# Sequence changes at the interface between a nanobody and a TlpA-family protein

The target was a TlpA family protein disulfide reductase from the bacterium *Saprospirales*, and the binder was a nanobody, a single antibody domain that meets its target mainly through three loops, CDR1, CDR2 and CDR3. Everything below, structures and outcomes alike, was computed; nothing was measured in an assay, and whether any of these designs binds is unknown.

Target sequence: MKIILVALGLLLGANFSDAGDFAQKADRVSKVDVLNFDELEPMLCPERAGEETMVVNFFATWCQPCVKEMPYFLELYEEYREEGLRFIIVSLDFPQHLESRLLPFIEENNIEVEVYLLDDTRQNYWIPKVSEDWSGSIPATIVCNGEVRKFYEREFHNTGELKEVVDPLLFN

Starting binder sequence: QVQLVESGGGLVQPRGSLRLSCAASGFSISSAIISWYRQAPGKEREMVSTIFGDGSITNYSDSVKGRFTISRDNAKNTVYLHMNSLKPEDTAVYYCNAYLLRWLPWGQGTQVTVSS

In silico complex, binder last:
């Protein structure tokens, strides 16, 4: 008559999620949204970002130069966050490695900025939409402000190199 | 152009050893995932081993585990397959492939023949 056992399964899931997620959401970023490109694309230099300077970095935890440059991006963000810099990380790790590779990487590096996992096997569709000339190699970075959008298919070797491409858009 | 070239195959006695090479040009192996595959006559191509750009090793097929080792030399931009304790069942054309957000086209491979 009262068929609450199915609802109990949902309630247990909800209770576990509510208690754990609430505490973690209050104190830190605890998850990464997994998106296809149609979901990600509006976040990449949107019209609203015309009032903000945005850096978008494409990386994977298995990409050695991507990992080597990440500290310089994080240093830049900490220095320029009060100047209005927005920083988004797009992981190209395989989705099955979210828990085994990406989440540990985020924790070890104390990454508190927006991180998305792009799960879209249509590389021939989305790679040209990011940049017509992109070969698909990582690391790769978008720097944008308003209608200005620059794409860098390269490793940055220090924070100064990043400032050279960010400062013109952030400071005039 | 982005390219991988397999080499090092040959005829070998049972329980012998060989080292295969996968030489990359046009990209760095540290920015890619490199896998070895093999195809025996009349069979489908099967994965043998994989190495990530950061040097990690994600798996070996059960048939080669404990006998084969994948490694790399970044200075030579080359991935190796070290094959020990070879069996006649290991006779195949061996291919390497790279993932650079897409898998590259297959190369010609290198023939390994283990005599009986």

Residues are numbered sequentially along each chain as shown. TlpA-family proteins resemble thioredoxin, and the target's Trp62 and Cys63 open the family's Cys-X-X-Cys redox motif. The site around them was mixed. Trp62, Phe94, Trp126 and Trp134 offered aromatic surface, Arg101 and His97 offered polar partners, and the stretch from Glu132 to Ile138 exposed much of its backbone.

In the starting model, CDR1 and CDR2 of the binder lay over the target's Trp62 and Gln64, and CDR3 reached towards Gln123 and the 132–138 stretch. At each step, mutations were made in the best design so far, called the reference, and the variant was compared with it.

## 1. Ser31→Trp / Tyr99→Met / Leu101→Asp

Ser31, in CDR1, only grazed the target's Trp62, Pro65 and Ile138. In CDR3, Tyr99 packed on Trp62 and Phe94 and hydrogen-bonded to Gln123, while Leu101 sat among the target's Leu92, Ile127, Trp134, Gly136 and Ile138, its backbone bonded to Gln123. The flag on this triple mutation was a large predicted loss of affinity, and the reference was kept. The model gave no placement reliable enough for new contacts to be read. One plausible contributor was the charge of Asp101 in a largely nonpolar setting, though the three changes cannot be separated.

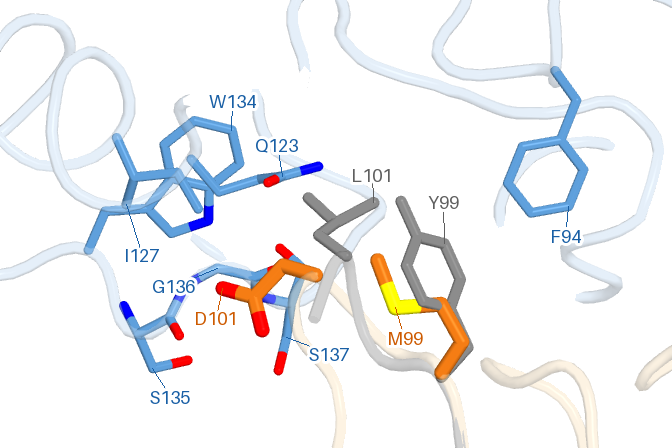
Close-up of Leu101→Asp and Tyr99→Met, with the old side chains in gray, the new ones in orange and target residues, including Phe94, Gln123 and Trp134, in blue; the variant is laid onto the earlier pose. In every panel, a dashed line is a polar contact in that particular model; only those that persist from model to model count as bonds in the text.

## 2. Arg102→Val

Arg102, in CDR3, packed on the target's Gln123, and its side chain hydrogen-bonded to Asn124 and to the backbone of Ser135. Here the single mutation to valine was examined. Binding to the target was predicted to be strongly diminished by it, so the reference stood. No dependable pose emerged. The likely reason is that valine's short, nonpolar side chain cannot form the hydrogen bonds that arginine made.

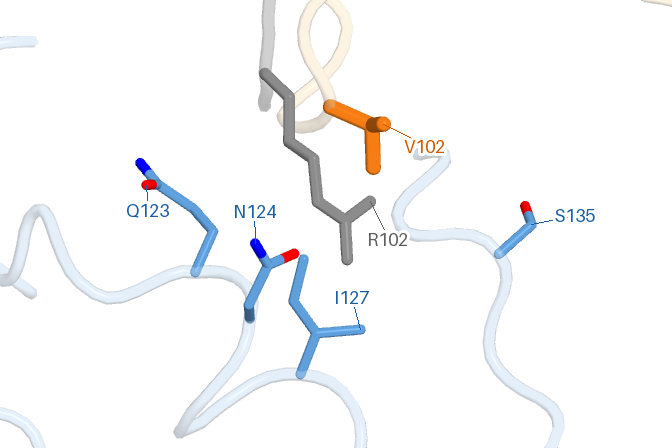
Close-up of Arg102→Val, laid onto the earlier pose, with the target's Gln123, Asn124, Ile127 and Ser135.

## 3. Ala32→Ile / Asp54→Leu / Leu101→His

Ala32, in CDR1, lightly touched the target's Trp62. Asp54, in CDR2, packed on Trp62, shared a backbone-to-backbone hydrogen bond with it, and formed a salt bridge with Arg101. Leu101 held the CDR3 position described in step 1. The triple variant was built from the reference and, towards the target, was predicted to be much the weaker binder; it was not carried forward. Its interface could not be modelled with confidence. Leucine has no charge to pair with Arg101, which may have contributed, but the mutations were not tested apart.

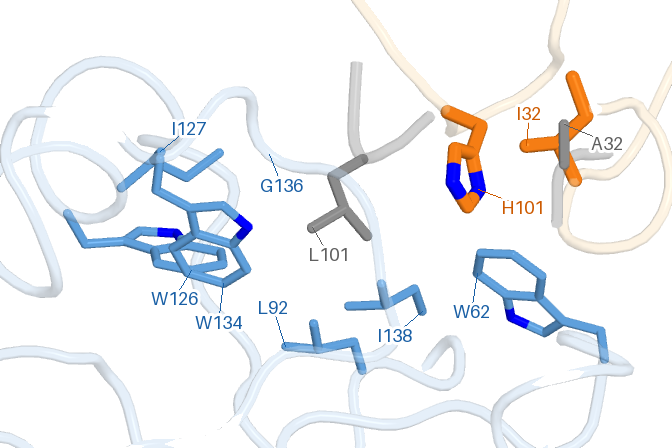
Close-up of Leu101→His and Ala32→Ile, laid onto the earlier pose, with target residues including Trp62, Leu92, Trp126 and Trp134.

## 4. Ser30→Thr

Ser30, in CDR1, packed on the target's Gln64 and joined it through a backbone-to-backbone hydrogen bond. The mutation to threonine added one methyl group. Probably, by the prediction, it left the binder holding the target more tightly, and Thr30 entered the reference. The new residue kept both contacts with Gln64, so the listed contacts do not explain the gain.

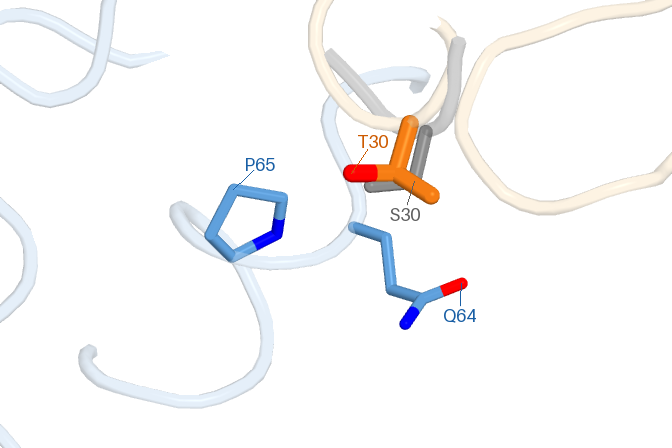
Close-up of Ser30→Thr, with the target's Gln64 and Pro65.

## 5. Thr30→Ile / Gly53→Ala / Arg102→Lys

Thr30 kept its packing and backbone bond with the target's Gln64. Gly53, in CDR2, made a backbone-to-backbone hydrogen bond with Trp62, and Arg102 packed on Gln123 and bonded to Asn124. The combined mutation was flagged for a large predicted loss of affinity, leaving the reference unchanged. No trustworthy contacts could be assigned to the new residues. Lysine retains a positive charge, so loss of charge at position 102 cannot be the explanation; beyond that, the cause remains open.

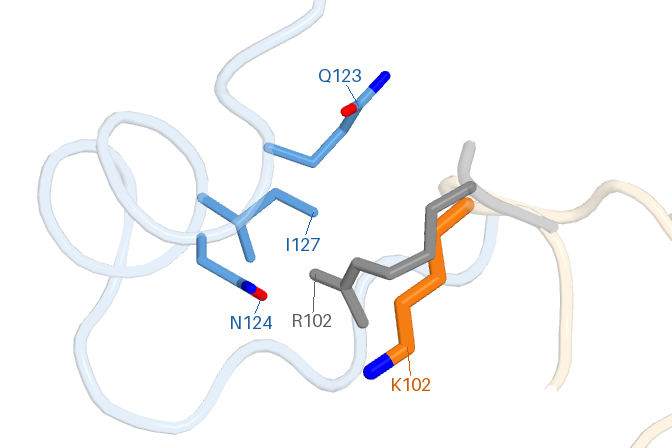
Close-up of Arg102→Lys, laid onto the earlier pose, with the target's Gln123, Asn124 and Ile127.

## 6. Phe52→Leu / Gly53→Ser / Tyr99→Phe

Phe52, in CDR2, packed on the target's Trp62, His97 and Arg101. Gly53 held its backbone bond to Trp62, and Tyr99 packed on Trp62 and Phe94. These three mutations were examined together. Binding was predicted to be greatly diminished by them, and the reference remained. The pose was too uncertain to show what replaced the old contacts. Phenylalanine preserves the aromatic ring at position 99, so a loss of aromaticity there cannot account for the result; the other two changes could not be told apart.

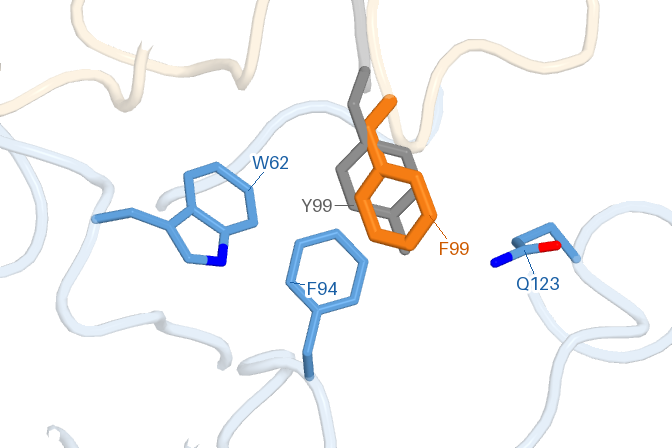
Close-up of Tyr99→Phe, with the target's Trp62, Phe94 and Gln123.

## 7. Ser31→Tyr

Ser31 made only light contact with the target's Trp62, Cys63, Pro65 and Ile138. The tyrosine variant was built from the reference. Towards the target it was predicted to be far the weaker binder, and Ser31 was retained. No reliable arrangement was found for the new side chain. Its size is the likeliest difficulty, since a bulky ring replaced a small residue lying close to the target.

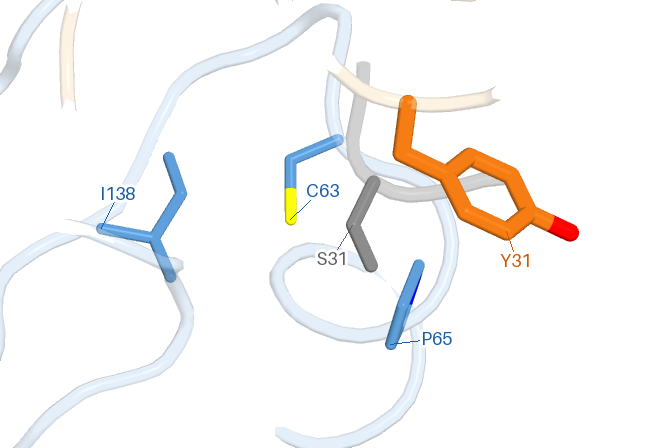
Close-up of Ser31→Tyr, with the target's Cys63, Pro65 and Ile138.

## 8. Gly53→Asp

Gly53 met the target through its backbone, in a hydrogen bond with the backbone of Trp62. Replacing it with aspartate probably left the binder holding the target far less tightly, according to the prediction, so glycine stayed in the reference. The modelled pose was different, and Asp53 had no lasting contact with the target. The added bulk and charge may have been incompatible with the close approach that glycine allowed.

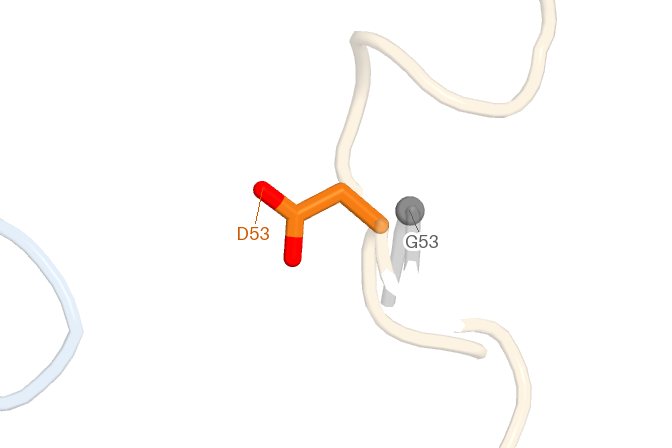
Close-up of Gly53→Asp, with the old binder laid onto the new pose; no target residue is close enough to be drawn.

## 9. Phe52→Leu

This mutation was made alone, at the CDR2 position where Phe52 packed on the target's Trp62, His97 and Arg101. It was flagged for a predicted loss of affinity, plain rather than large, and Phe52 was kept. Leu52 still packed on Trp62 but no longer on His97 or Arg101. The smaller, non-aromatic side chain probably covered less of the target.

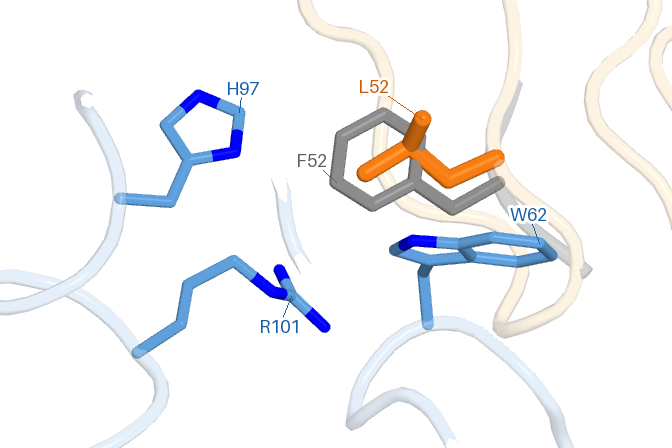
Close-up of Phe52→Leu, with the target's Trp62, His97 and Arg101.

## 10. Ile33→Ala / Thr58→Glu / Trp103→Asp

Ile33, in CDR1, packed on the target's Trp62 and Phe94. Thr58, in CDR2, and Trp103, in CDR3, had no steady contact with the target. The three mutations were examined together. Binding was predicted to be enhanced by them, and all three joined the reference.

The pose shifted. Ala33 kept only Trp62, while Phe52 gained packing on Phe94, Ser31 on Pro65 and Leu100 on Leu92. Leu101 gave up Leu92, Trp134 and Gly136. Glu58 formed a hydrogen bond with His97, whereas Asp103 still had no steady partner. The new polar contact at Glu58 may have helped, but the gain belongs to the set.

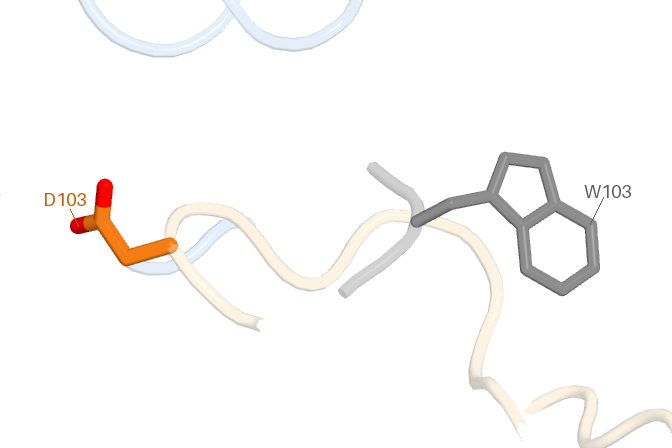
Close-up of Trp103→Asp, with the old binder laid onto the new pose; no target residue is close enough to be drawn.

## 11. Ser31→Gly

In the shifted pose, Ser31 packed on the target's Pro65. The glycine variant was built from the new reference and was predicted to be neither clearly stronger nor weaker towards the target; the reference kept Ser31. Gly31 retained only light contact with Trp62, Cys63, Pro65 and Ile138. The serine side chain therefore seems to have contributed little.

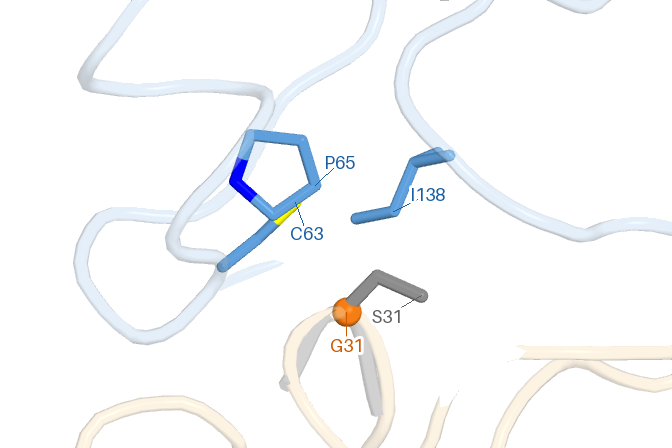
Close-up of Ser31→Gly, with the target's Cys63, Pro65 and Ile138.

## 12. Ser31→Tyr / Tyr99→Met

Ser31 again began from its packing on the target's Pro65, and Tyr99 from packing on Trp62, Phe94 and Gln123. Probably, the pair left the binder holding the target far less tightly, as predicted, and neither mutation was carried forward. Tyr31 found no steady contact, and Met99 kept Trp62 and Phe94 but not Gln123. Leu100 gained packing on Trp62, and the backbone of Leu101 bonded to Gln123. Against this, Thr30 lost both contacts with Gln64, and Gly53 lost its backbone bond to Trp62. Bulk at position 31 may have displaced the neighbouring loops, although the pair leaves this unproven.

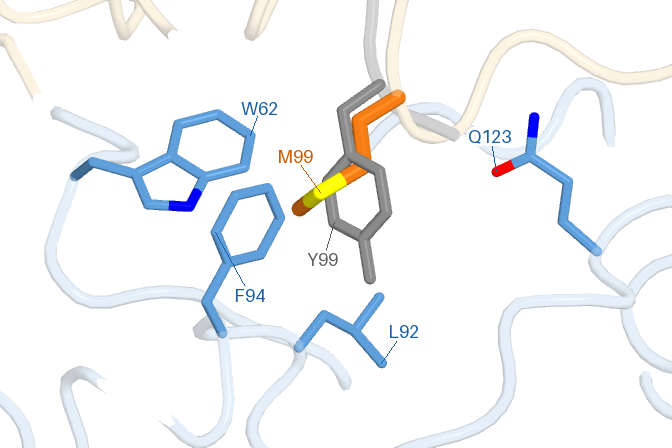
Close-up of Tyr99→Met, with the target's Trp62, Leu92, Phe94 and Gln123.

## 13. Asp54→Ile / Leu100→Gln

Asp54 still combined its backbone bond and packing at the target's Trp62 with the salt bridge to Arg101. Leu100, in CDR3, packed on Leu92, Gln123 and Trp126, and its backbone bonded to Gln123. The flag on this pair was a large predicted loss of affinity, and the reference was unchanged.

Ile54 kept the backbone bond and packed on Trp62, Cys63, Gln64 and Val67, but its salt bridge was gone. Hydrogen bonds from Ser56 to Arg101 and from Glu58 to His97 also disappeared. Gln100 packed on Trp62 and Leu92, and Leu101 gained Gly136. The missing charge at position 54 probably mattered, since the extra nonpolar packing did not offset the overall loss.

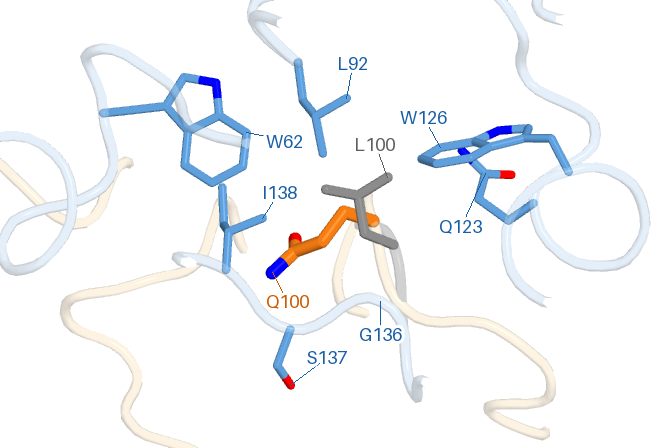
Close-up of Leu100→Gln, with target residues including Trp62, Leu92, Gln123 and Trp126.

## 14. Ser31→Gly / Leu100→Met

Ser31 packed on the target's Pro65, and Leu100 made the contacts given in step 13. The two mutations were examined together. Binding was predicted to be enhanced by them, and both entered the reference. Gly31 made only light contact. Met100 exchanged the former partners for packing on Asp120 and Trp126, while Ala33 gained Phe94 and Leu101 gained Gly136. Because Ser31→Gly alone had changed little, the gain probably depended on Met100, either by itself or in combination with Gly31.

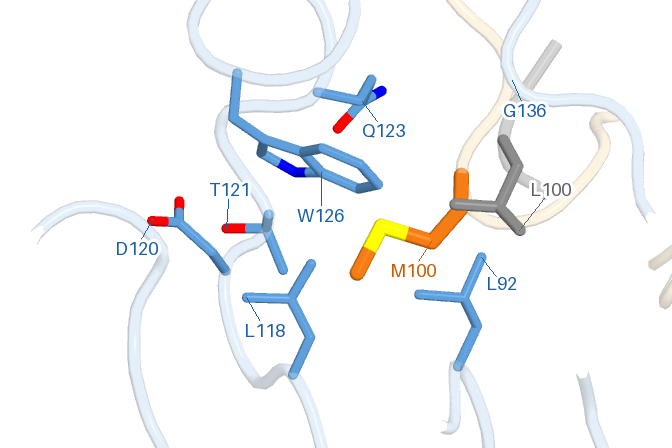
Close-up of Leu100→Met, with target residues including Leu92, Asp120, Gln123 and Trp126.

## 15. Gly53→Phe / Ser56→Thr

Gly53 supplied its backbone bond to the target's Trp62, and Ser56, also in CDR2, hydrogen-bonded to Arg101. The double variant was built from the reference and was predicted to be much the weaker binder towards the target; it was set aside. No settled interface could be read. Threonine keeps serine's hydroxyl group, so the large side chain at position 53 is the likelier source of trouble, though this was not isolated.

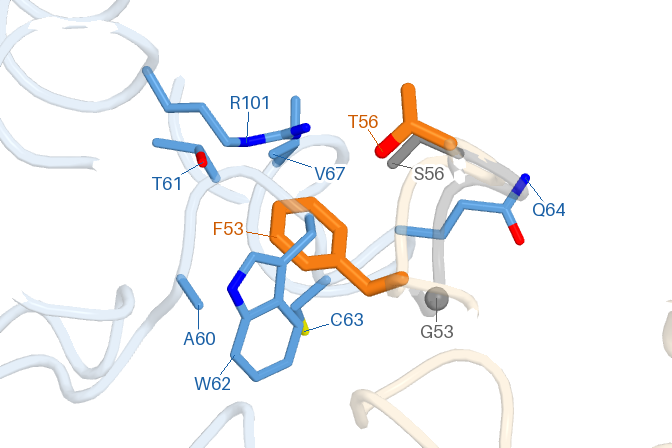
Close-up of Gly53→Phe and Ser56→Thr, laid onto the earlier pose, with target residues including Trp62, Cys63, Gln64 and Arg101.

## 16. Asp54→Pro / Arg102→Glu

Asp54 retained its contacts with the target's Trp62 and Arg101. Arg102 now packed on Ile127, Pro128 and Ser135, its side chain bonded to the backbone of Glu132 and Trp134, and its own backbone paired with that of Ser135. Probably, the two mutations left the binder holding the target far less tightly, by the prediction, and the reference stood. The new contacts could not be established. Proline cannot replace the charge that paired with Arg101, and glutamate reverses the charge at position 102; either change may have contributed.

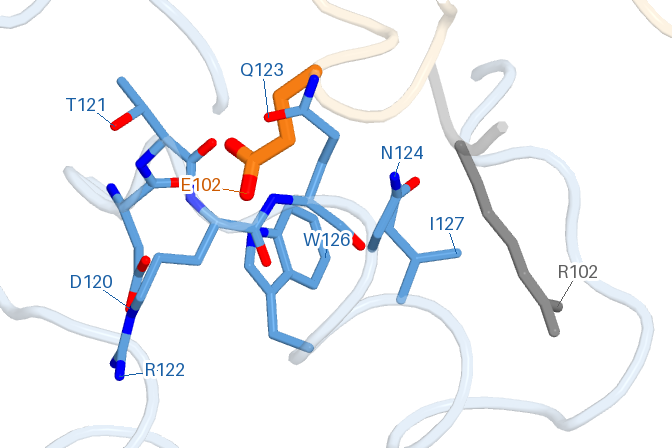
Close-up of Arg102→Glu, laid onto the earlier pose, with target residues including Asp120, Gln123, Asn124 and Ile127.

## 17. Thr30→Gln / Tyr99→Met / Asp103→Ser

Thr30 packed on the target's Gln64 and shared a backbone-to-backbone bond with it. Tyr99 packed on Phe94, and the backbone of Asp103 bonded to Asn124. This combination was flagged for a large predicted loss of affinity, and none of it was adopted.

Gln30 still hydrogen-bonded to Gln64, but the paired backbone bond and the packing were lost. Met99 kept Phe94 and added a backbone bond to Gln123; Ser103 kept its backbone bond and packed on Asn124. Met100 moved from Asp120 and Trp126 to Trp62, Leu92 and Phe94, and Ala33 lost Phe94. The disturbed contacts at positions 30 and 100 may have outweighed the gains, but no single mutation can be blamed.

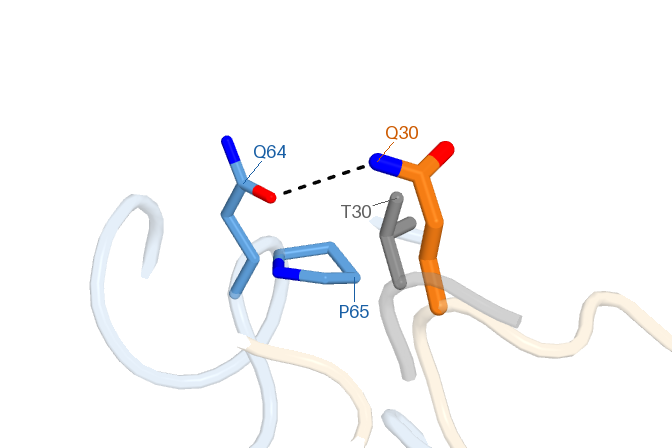
Close-up of Thr30→Gln, with the target's Gln64 and Pro65.

## 18. Gly31→Met / Leu101→Asp

Gly31 lay lightly against the target's Trp62, Cys63, Pro65 and Ile138, and Leu101 packed on Gly136 and Ser137. These mutations were examined as a pair. Binding was predicted to be severely diminished by them, and the reference was retained. No reliable pose was available. Bulk at position 31 and charge at position 101 are both plausible causes, and the pair does not distinguish them.

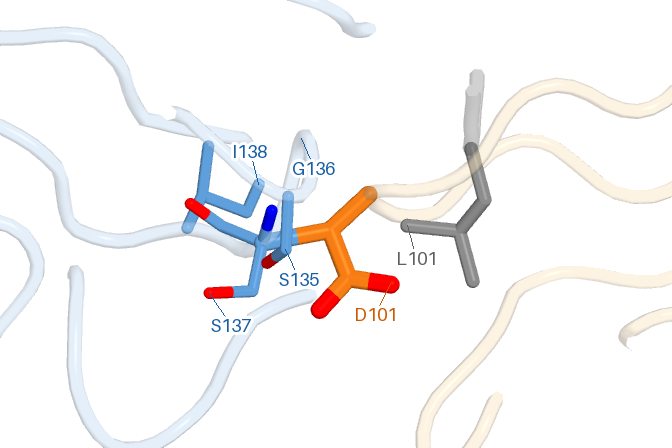
Close-up of Leu101→Asp, with the target's Ser135, Gly136, Ser137 and Ile138.

## The best design and what the target favors

The variant from step 14 was the overall best. It was predicted to bind far better than the starting design, through an interface modelled with confidence, and it carried Thr30, Gly31, Ala33, Glu58, Met100 and Asp103.

Final binder sequence: QVQLVESGGGLVQPRGSLRLSCAASGFSITGAAISWYRQAPGKEREMVSTIFGDGSIENYSDSVKGRFTISRDNAKNTVYLHMNSLKPEDTAVYYCNAYMLRDLPWGQGTQVTVSS

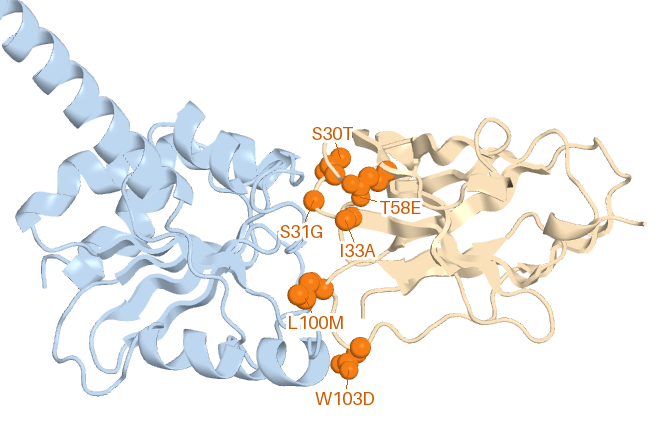
The whole final complex, with the target in pale blue, the binder in pale orange and the side chains that differ from the start as orange spheres.

The predictions favored a binder that lies close to the target's Trp62 and surrounds it with specific polar contacts. In CDR1, position 30 suited a small polar residue, with threonine preferred to serine; isoleucine and glutamine appeared only in weaker combinations. Position 31 needed to stay small. Glycine was tolerated, tyrosine alone was strongly disfavored, and tryptophan and methionine occurred only in weaker combinations. Alanine at position 33 arrived within a favorable set, so its own value is uncertain.

In CDR2, an aromatic residue was favored at position 52, where leucine alone weakened the prediction. Glycine was favored at position 53: aspartate alone was strongly disfavored, and alanine, serine and phenylalanine all came in weaker combinations. Position 54 appeared to need aspartate for Arg101, since leucine, isoleucine and proline each accompanied large predicted losses, though never alone. Ser56 also bonded to Arg101, and Glu58 offered a partner for His97, but neither contribution was isolated.

In CDR3, Tyr99 is best kept, with the caution that its replacements were always tested alongside other changes. Methionine at position 100 was favored in its pairing with Gly31. A nonpolar leucine at position 101 appeared preferable to aspartate or histidine, again only from combinations. Arginine at position 102 had the firmest support, because valine alone brought a large predicted loss; lysine and glutamate fared no better in company. Position 103 met Asn124 through its backbone, so the value of its aspartate side chain remains unclear.

Overall, the predictions advise against bulk at positions 31 and 53, against losing the charge at position 54, and against giving up the hydrogen-bonding side chain at position 102.